# Designing a minibinder against the phosphohistidine phosphatase SixA

Target, bacterial SixA: MQKKMLYLVQHGEAKSKEEDPERSLTEKGRRDVKKVAVWAAQTGLRIEQIRHSGKRRAAETAEIFAKKLNLKKNVSAVSGIAPNDDVEPVASILEQEGQSIMIVGHLPFLNRLASRLLVGNSERTVVRFRNGGLVGLSCDSGNWSVALLVPGDLN

Starting binder: MTIIEKMKEYAKEQIENLMENAGLSLEQLRKSPYLSFMPNKDGKFFRVYLDENDEIVAEEIKR

Predicted complex (target, then binder):
């Protein structure tokens, strides 16, 4: 049996609300996300679905990954992963998830989710995300581990 | 600063945080072969990991 994977992505660098009320990605944010997405595709990461918060910056980030991973028909906006949402409902879903998926979201939610899965304590930050960055977690018999840390914005 | 130096600094930050806040030892972190990767603009990819001497190593990935 292959271990299931969870890929957590913080959206790329986004414009301020003053520049764009919808906070779309900056040009740098798009480039950074694209570099990580190209790497993920060339490496052959197995990703079966991409879920995102529905906020413009997350949706745009998800679409860049979907294009490079050939997952355009497997992208959905979901509730419950907004920046300040409670992580426990999503963590419970992920414990039962059978597929390897990507979630594109926000801080502090992603910090808290990763910590909840890795050490059972959402209030202790155990991995640090960067804009456009990808954190891969593996799950083996309910035990989560860090498998992959890719910074998105080190150019 | 080179991209490799930036990747090593990123890896060091994550290792320190995982040890401090998740209680992981260097031995446990060495067993994780995928601490970080960085795609570059020339189509080359690197992985960064802890070797057997607990040194952060950046290594080009061959296809």
């Amino acid at each position: 049996m292959q271990k299931k994977m969870l890929y957590l992505v913080q959206h790329g660098e986004a414009k301020s609300k003053e520049e764009d009320p919808e906070r779309s990605l900056t040009e740098k944010g798009r480039r950074d996300v694209k570099k990580v997405a190209v790497w993920a595709a060339q490496t052959g990461l197995r990703i079966e679905q991409i879920r995102h918060s529905g906020k413009r910056r997350a949706a745009e980030t998800a679409e860049i990954f979907a294009k490079k991973l050939n997952l355009k028909k497997n992208v959905s906006a979901v509730s419950g992963i907004a920046p300040n949402d409670d992580v426990e409902p999503v963590a419970s879903i992920l414990e039962q998830e059978g597929q390897s998926i990507m979630i594109v979201g926000h801080l502090p939610f992603l910090n808290r989710l990763a910590s909840r899965l890795l050490v059972g304590n959402s209030e202790r930050t155990v991995v640090r995300f960067r804009n456009g960055g990808l954190v891969g977690l593996s799950c083996d018999s309910g035990n989560w581990s860090v498998a992959l840390l890719v910074p998105g914005d080190l150019n | 600063m080179t991209i490799i130096e930036k990747m090593k600094e990123y890896a060091k930050e994550q290792i320190e945080n995982l040890m401090e806040n998740a209680g992981l030892s260097l031995e446990q972190l060495r067993k994780s072969p995928y601490l970080s990767f960085m795609p570059n603009k020339d189509g080359k990819f690197f992985r960064v990991y802890l070797d057997e001497n607990d040194e952060i190593v950046a290594e080009e990935i061959k296809r």

Every structure and binding outcome described here is a computational prediction, not a measurement.

## 1. Y10L, L18F, L35M

With Y10L, L18F and L35M, the binder is predicted to underperform the starting design, and it cannot be placed reliably. In its first helix, Y10 lies against target R130, L149 and P151, and L18 against target V126; strand residue L35 grazes target L149. Losing the ring at 10 or crowding position 18 could be responsible.

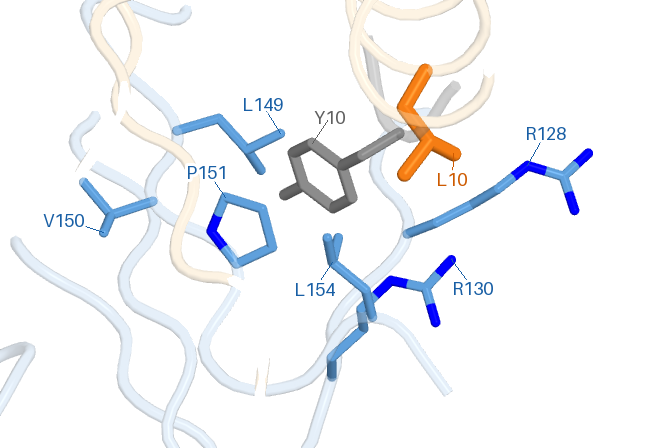
Y10L near target R130, L149 and P151, with the old side chain gray, the new one orange and target residues blue. Each close-up shows one of several predicted models, with close polar atoms joined by dashes; some don't hold up in repeat predictions, and the text doesn't count them.

## 2. A22V, P39Y

The A22V, P39Y mutant is thought to be less able to bind, and its position is uncertain. A22 sits against target V126 and loop residue P39 against target K35. Both replacements add bulk, and removing proline may also loosen the loop.

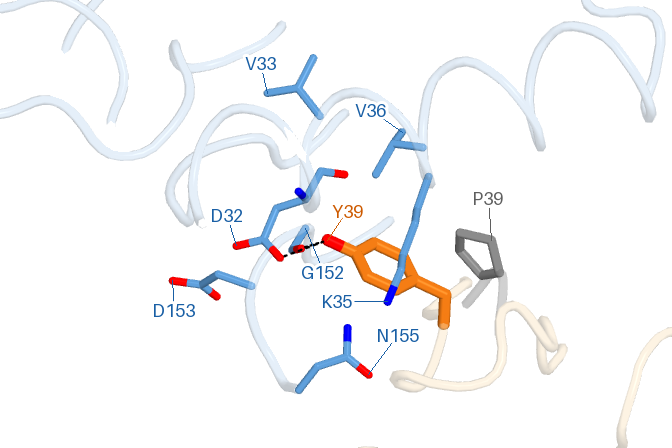
P39Y near target K35 and V36.

## 3. P33L, N40E, F45W

P33L, N40E and F45W give a binder expected to bind more readily. Two loop positions without steady contacts now engage: L33 meets target V146 and L149, and E40 forms a salt bridge with target K35. On the second strand, W45 keeps target W39 and trades target Q42 for K35. Binder Y34 adds a backbone hydrogen bond to target A147, and binder S36 a hydrogen bond to target W39. All three changes carry forward, sharing the credit.

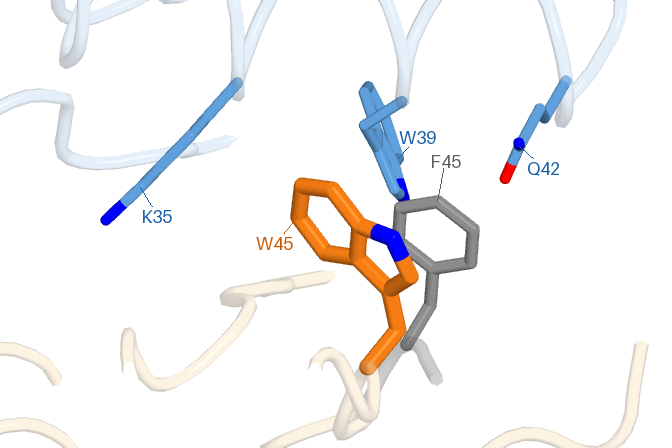
F45W beside target K35, W39 and Q42.

## 4. M7A, Y10A, W45L

The predicted effect of M7A, Y10A and W45L is strongly negative, leaving no dependable complex. M7 only brushes target L154, but Y10 covers the patch around target P151 and W45 rests on target K35 and W39. Removing both rings probably sacrifices too much buried surface.

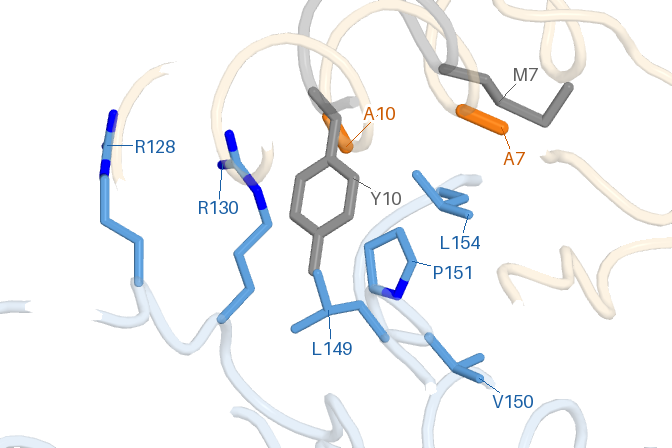
Y10A and M7A near target L149, P151 and L154.

## 5. M7S, E40V

With M7S and E40V, the model has the binder underperforming the best design so far. S7 brushes target L154 as methionine does, while uncharged V40 loses the salt bridge to target K35. That loss may matter, though serine could also weaken the helix.

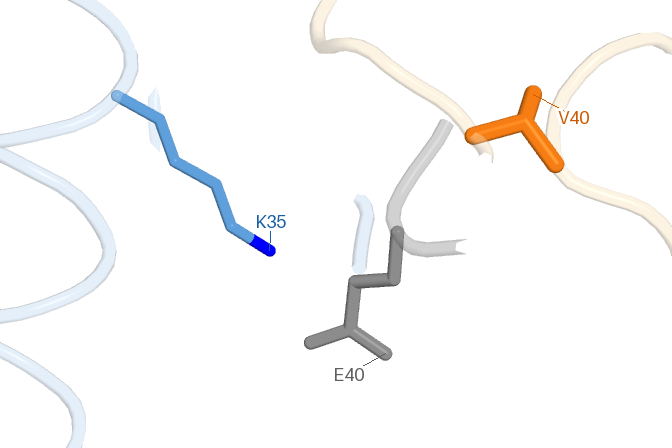
E40V beside target K35.

## 6. M7A, Y10W

The M7A, Y10W mutant is predicted to be less able to bind. W10 keeps target L149, P151 and L154 but loses target R130, and A7 still skims target L154. These small differences do not reveal which change is costly.

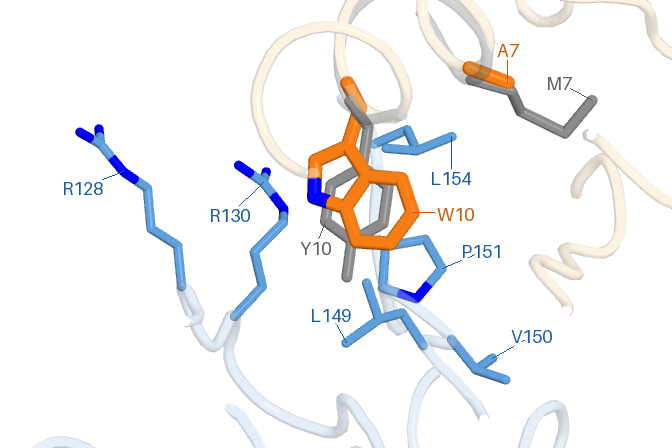
Y10W and M7A near target R130, L149, P151 and L154.

## 7. E13K, N17D

After E13K and N17D, the binder is expected to bind far less readily, with no settled placement. Helix residue E13 forms salt bridges with target R128 and R130, which lysine would repel. N17 hydrogen-bonds to the backbone of target T125 and V126; aspartate puts a charge there and cannot donate such bonds.

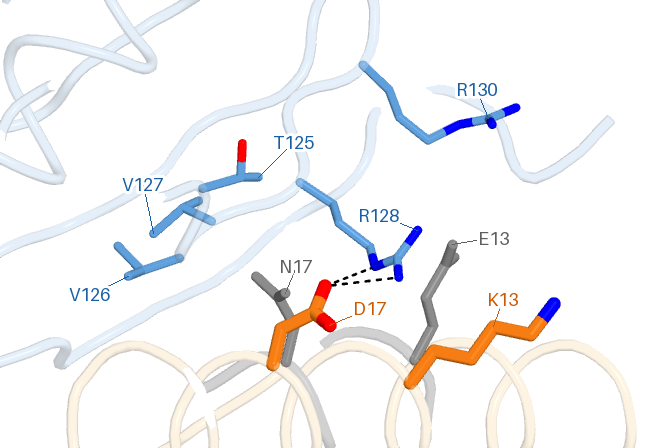
N17D and E13K along target T125 to R128 and R130.

## 8. Y10F, Q14T, N21V

The computed effect of Y10F, Q14T and N21V is strongly negative, and the binding mode is unresolved. F10 keeps a ring, but helix residues Q14 and N21 hydrogen-bond to the backbone of target R128 and T125, respectively. Threonine is probably too short to substitute, and valine has no polar group.

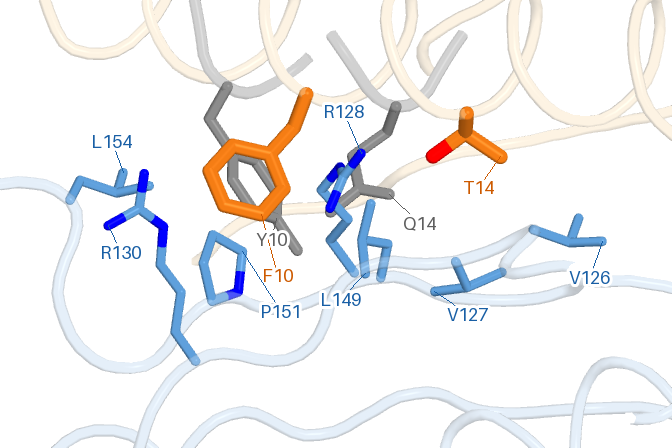
Y10F and Q14T near target R128, R130 and L149.

## 9. Q14W, L35W

With Q14W and L35W, the binder falls far below the best design so far in prediction, and finds no reliable fit. Q14 and L35 both touch target L149. Two tryptophans probably overfill this space, besides removing the glutamine that bonds to target R128.

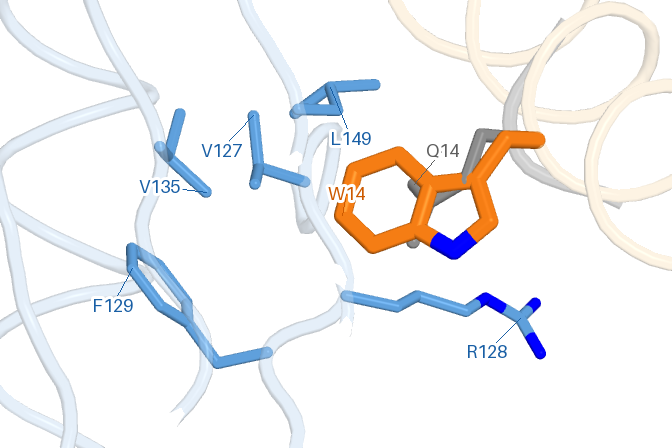
Q14W near target R128, F129 and L149.

## 10. I3L, N21Q, L33A

The I3L, N21Q, L33A mutant is thought to be about as able to bind. L3 still meets target L154. Q21 keeps a backbone bond to target R124 and lies against T125 without hydrogen-bonding to it. A33 only grazes target V146 and A147, while binder W45 gains target V38. These losses seem tolerable or offset, and none of the changes is kept.

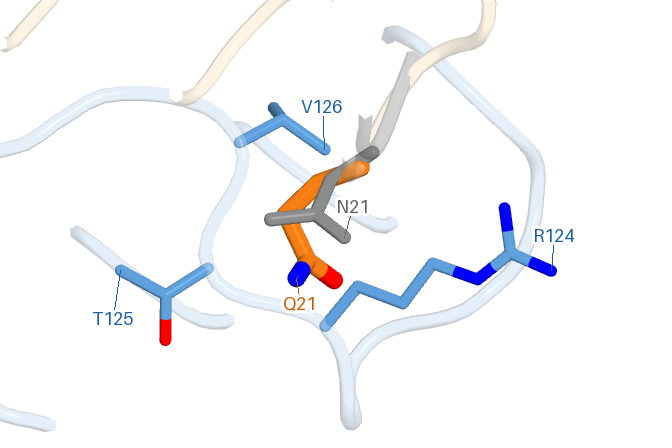
N21Q beside target R124, T125 and V126.

## 11. A22I, L33N

A22I and L33N give a binder predicted to bind far less readily, with no trustworthy complex. Isoleucine may crowd target V126, as valine may have done. Asparagine sets a polar amide where L33 meets hydrophobic target V146 and L149.

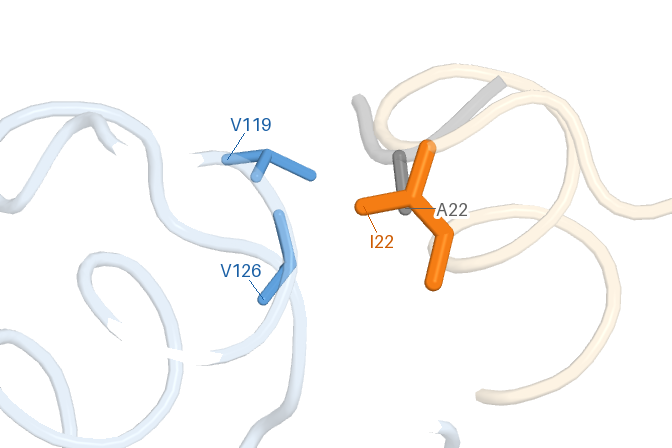
A22I near target V119 and V126.

## 12. M7T, N17Q, L35T

The modelled effect of M7T, N17Q and L35T is strongly negative, and placement is uncertain. Glutamine moves the amide that bonds to the backbone of target T125 and V126. Threonine offers target L149 less hydrophobic surface than L35 does, and at 7 it suits a helix poorly.

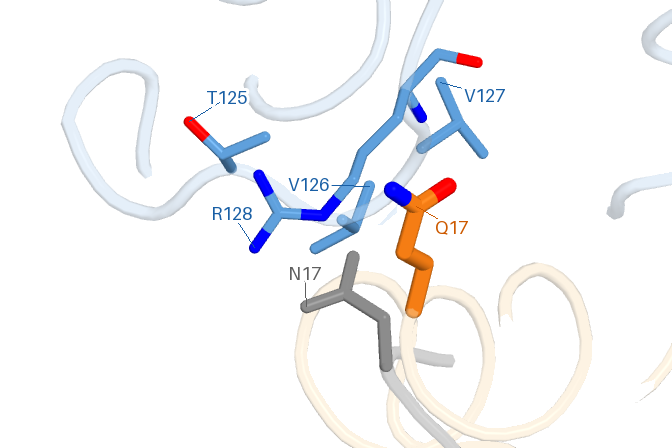
N17Q, laid onto the earlier design's pose, beside target T125 to R128.

## 13. K6V, L18R, W45Q

With K6V, L18R and W45Q, the binder is predicted to underperform the best design so far by a wide margin, without a stable placement. Valine cannot make K6's hydrogen bond to target N155, arginine brings charge against target V126, and glutamine removes the ring beside target W39. Any could contribute.

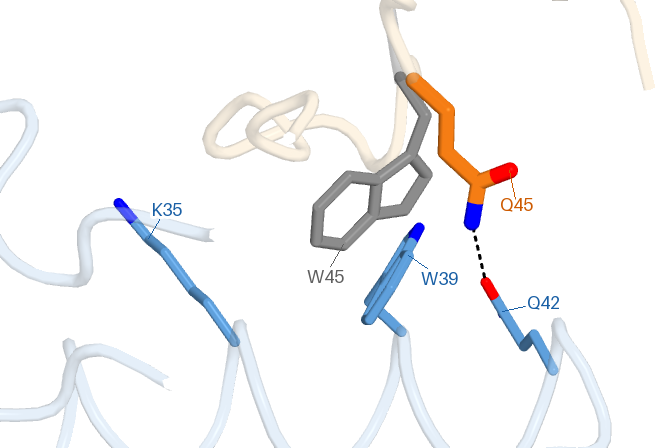
W45Q beside target K35, W39 and Q42.

## 14. L33I, S36A

The L33I, S36A mutant is expected to be less able to bind. I33 keeps target V146 but loses L149. Strand residue A36 retains its backbone pairing with target L149, but lacks the hydroxyl that bonds to target W39. Either loss could explain the decline.

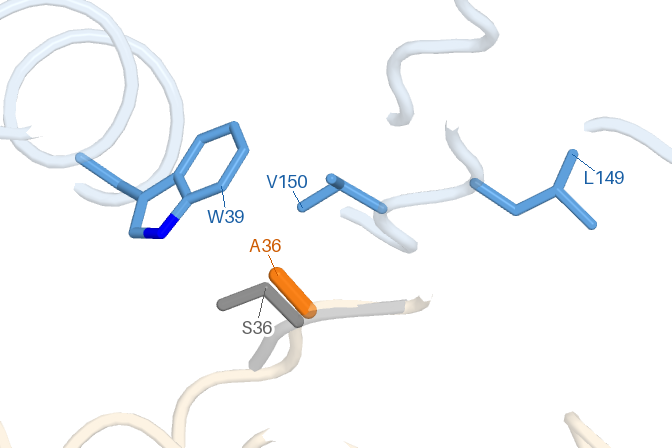
S36A near target W39, L149 and V150.

## 15. A22V, Y34H

After A22V and Y34H, the binder is computed to bind far less readily, and its position is unclear. Y34 pairs its backbone with target A147 and L149 and rests against target W39 and L148. Histidine could keep that pairing, so crowding of target V126 by V22 is again a suspect, though unproven.

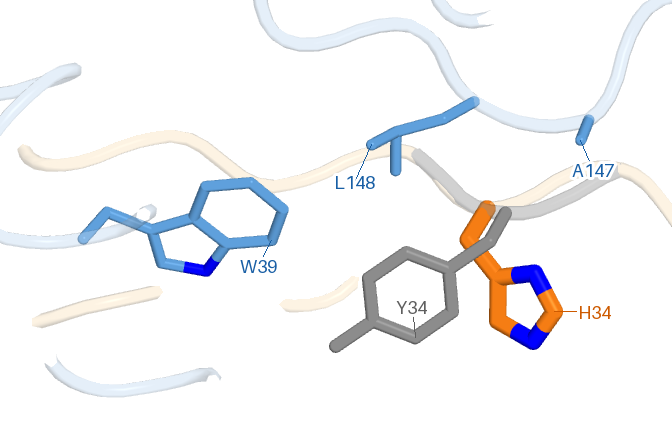
Y34H near target W39, A147 and L148.

## 16. K6E, Q14W, L35F

The predicted effect of K6E, Q14W and L35F is strongly negative, with no convincing complex. Large rings again replace both Q14 and L35 around target L149, probably crowding it. E6 also reverses the charge next to target N155.

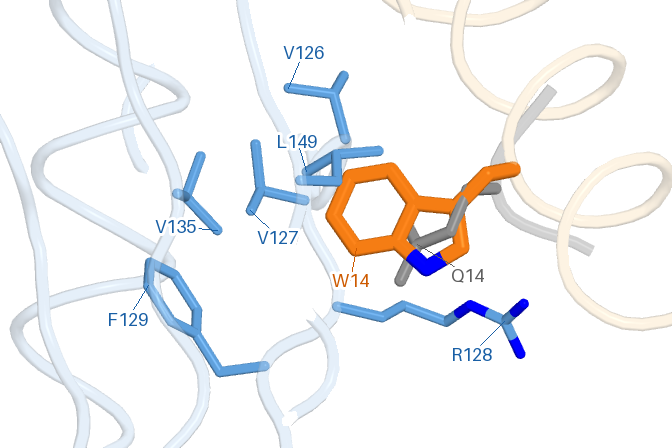
Q14W near target V127, R128 and L149.

## 17. Y10W, L35M

With Y10W and L35M, the binder is predicted to far outperform the best design so far, and both changes carry forward. W10 retains target R130, L149, P151 and L154, and M35 stays on L149. Binder L18 gains target V146 and binder L33 gains target A147 and L148, although the E40 salt bridge and the S36 bond to target W39 disappear.

Each change appeared earlier in a losing mutant with other partners. Perhaps flexible methionine accommodates the larger ring, or those earlier partners masked a benefit.

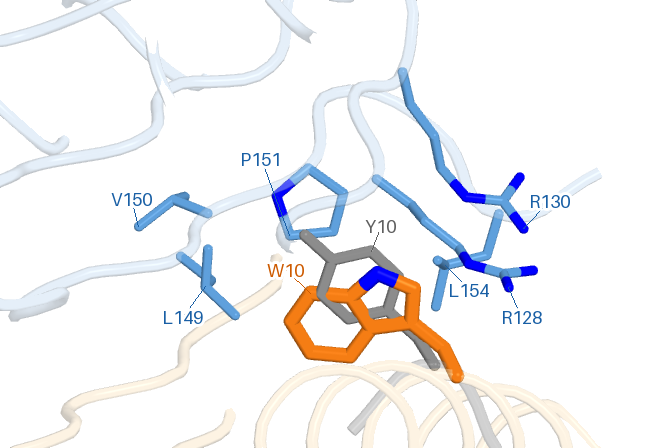
Y10W beside target R130, L149, P151 and L154.

## 18. S32T, L33T, F37S

The S32T, L33T, F37S mutant is thought to be far less able to bind. T32, in the second helix, skims target V146 and A147 as serine does. However, T33 keeps only L149 from the target's V146 to L149 stretch, and S37 scarcely reaches the patch of target P151, D153 and L154 that F37 covers. Lost hydrophobic coverage is the likely cause.

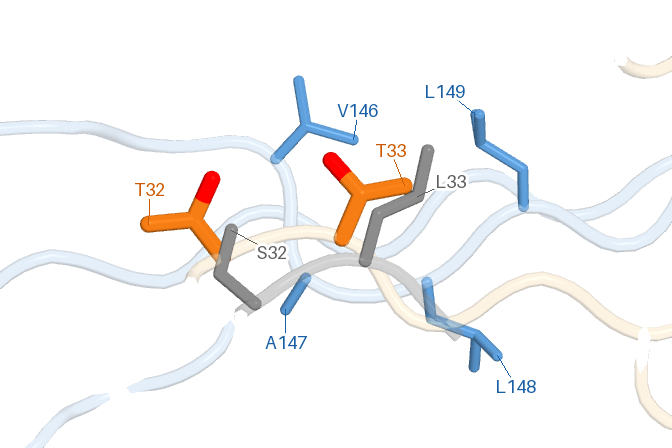
L33T and S32T along target V146 to L149.

## 19. N17L, Y34K

N17L and Y34K give a binder expected to bind more readily, and both are kept. L17 gives up asparagine's hydrogen bonds but lies along target T125 through R128, suggesting that nonpolar contact can replace them. K34 preserves the backbone pairing with target A147 and L149 without tyrosine's side-chain contacts, while binder loop residue M38 gains target V36 and W39. Neither change is tested alone.

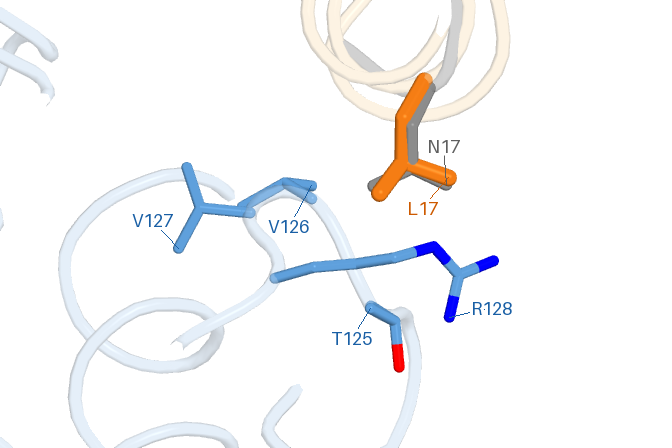
N17L along target T125 to R128.

## The best design and what SixA asks of a binder

Mutant 19 is the best overall, predicted to bind far better than the start through a confidently modelled interface. It carries Y10W, N17L, P33L, Y34K, L35M, N40E and F45W.

Final binder: MTIIEKMKEWAKEQIELLMENAGLSLEQLRKSLKMSFMPEKDGKWFRVYLDENDEIVAEEIKR

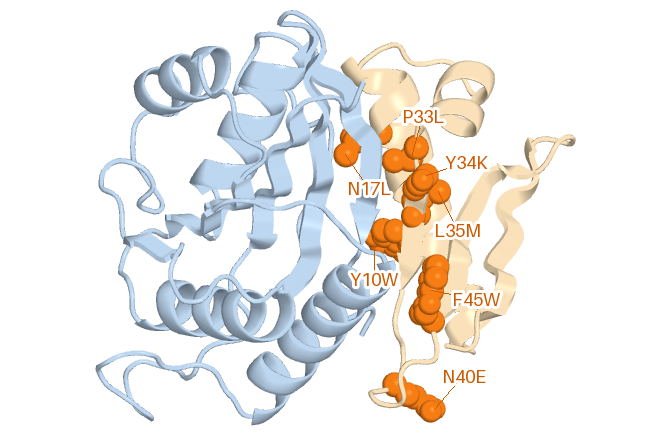
The whole final complex, with the target pale blue, the binder pale orange and side chains that differ from the start as orange spheres.

The predictions favor a binder strand that pairs with target A147 and L149 through the backbone of positions 34 and 36. Around it, they favor leucine at 33, flexible methionine at 35, and aromatic rings at 10 and 37 over target P151 and L154. Tryptophan at 45 suits target W39.

Along the target's R124 to R128 loop, the favored binder helix has glutamine at 14 for a backbone hydrogen bond, leucines at 17 and 18, an amide at 21 and small alanine at 22.

Because every mutant combines changes, the warnings are inferences. The predictions disfavor stripping rings from 10, 37 or 45, large rings at both 14 and 35, bulk at 22, polar side chains at 33, and new charges at 17 or 18 or positive charge facing target R128 and R130.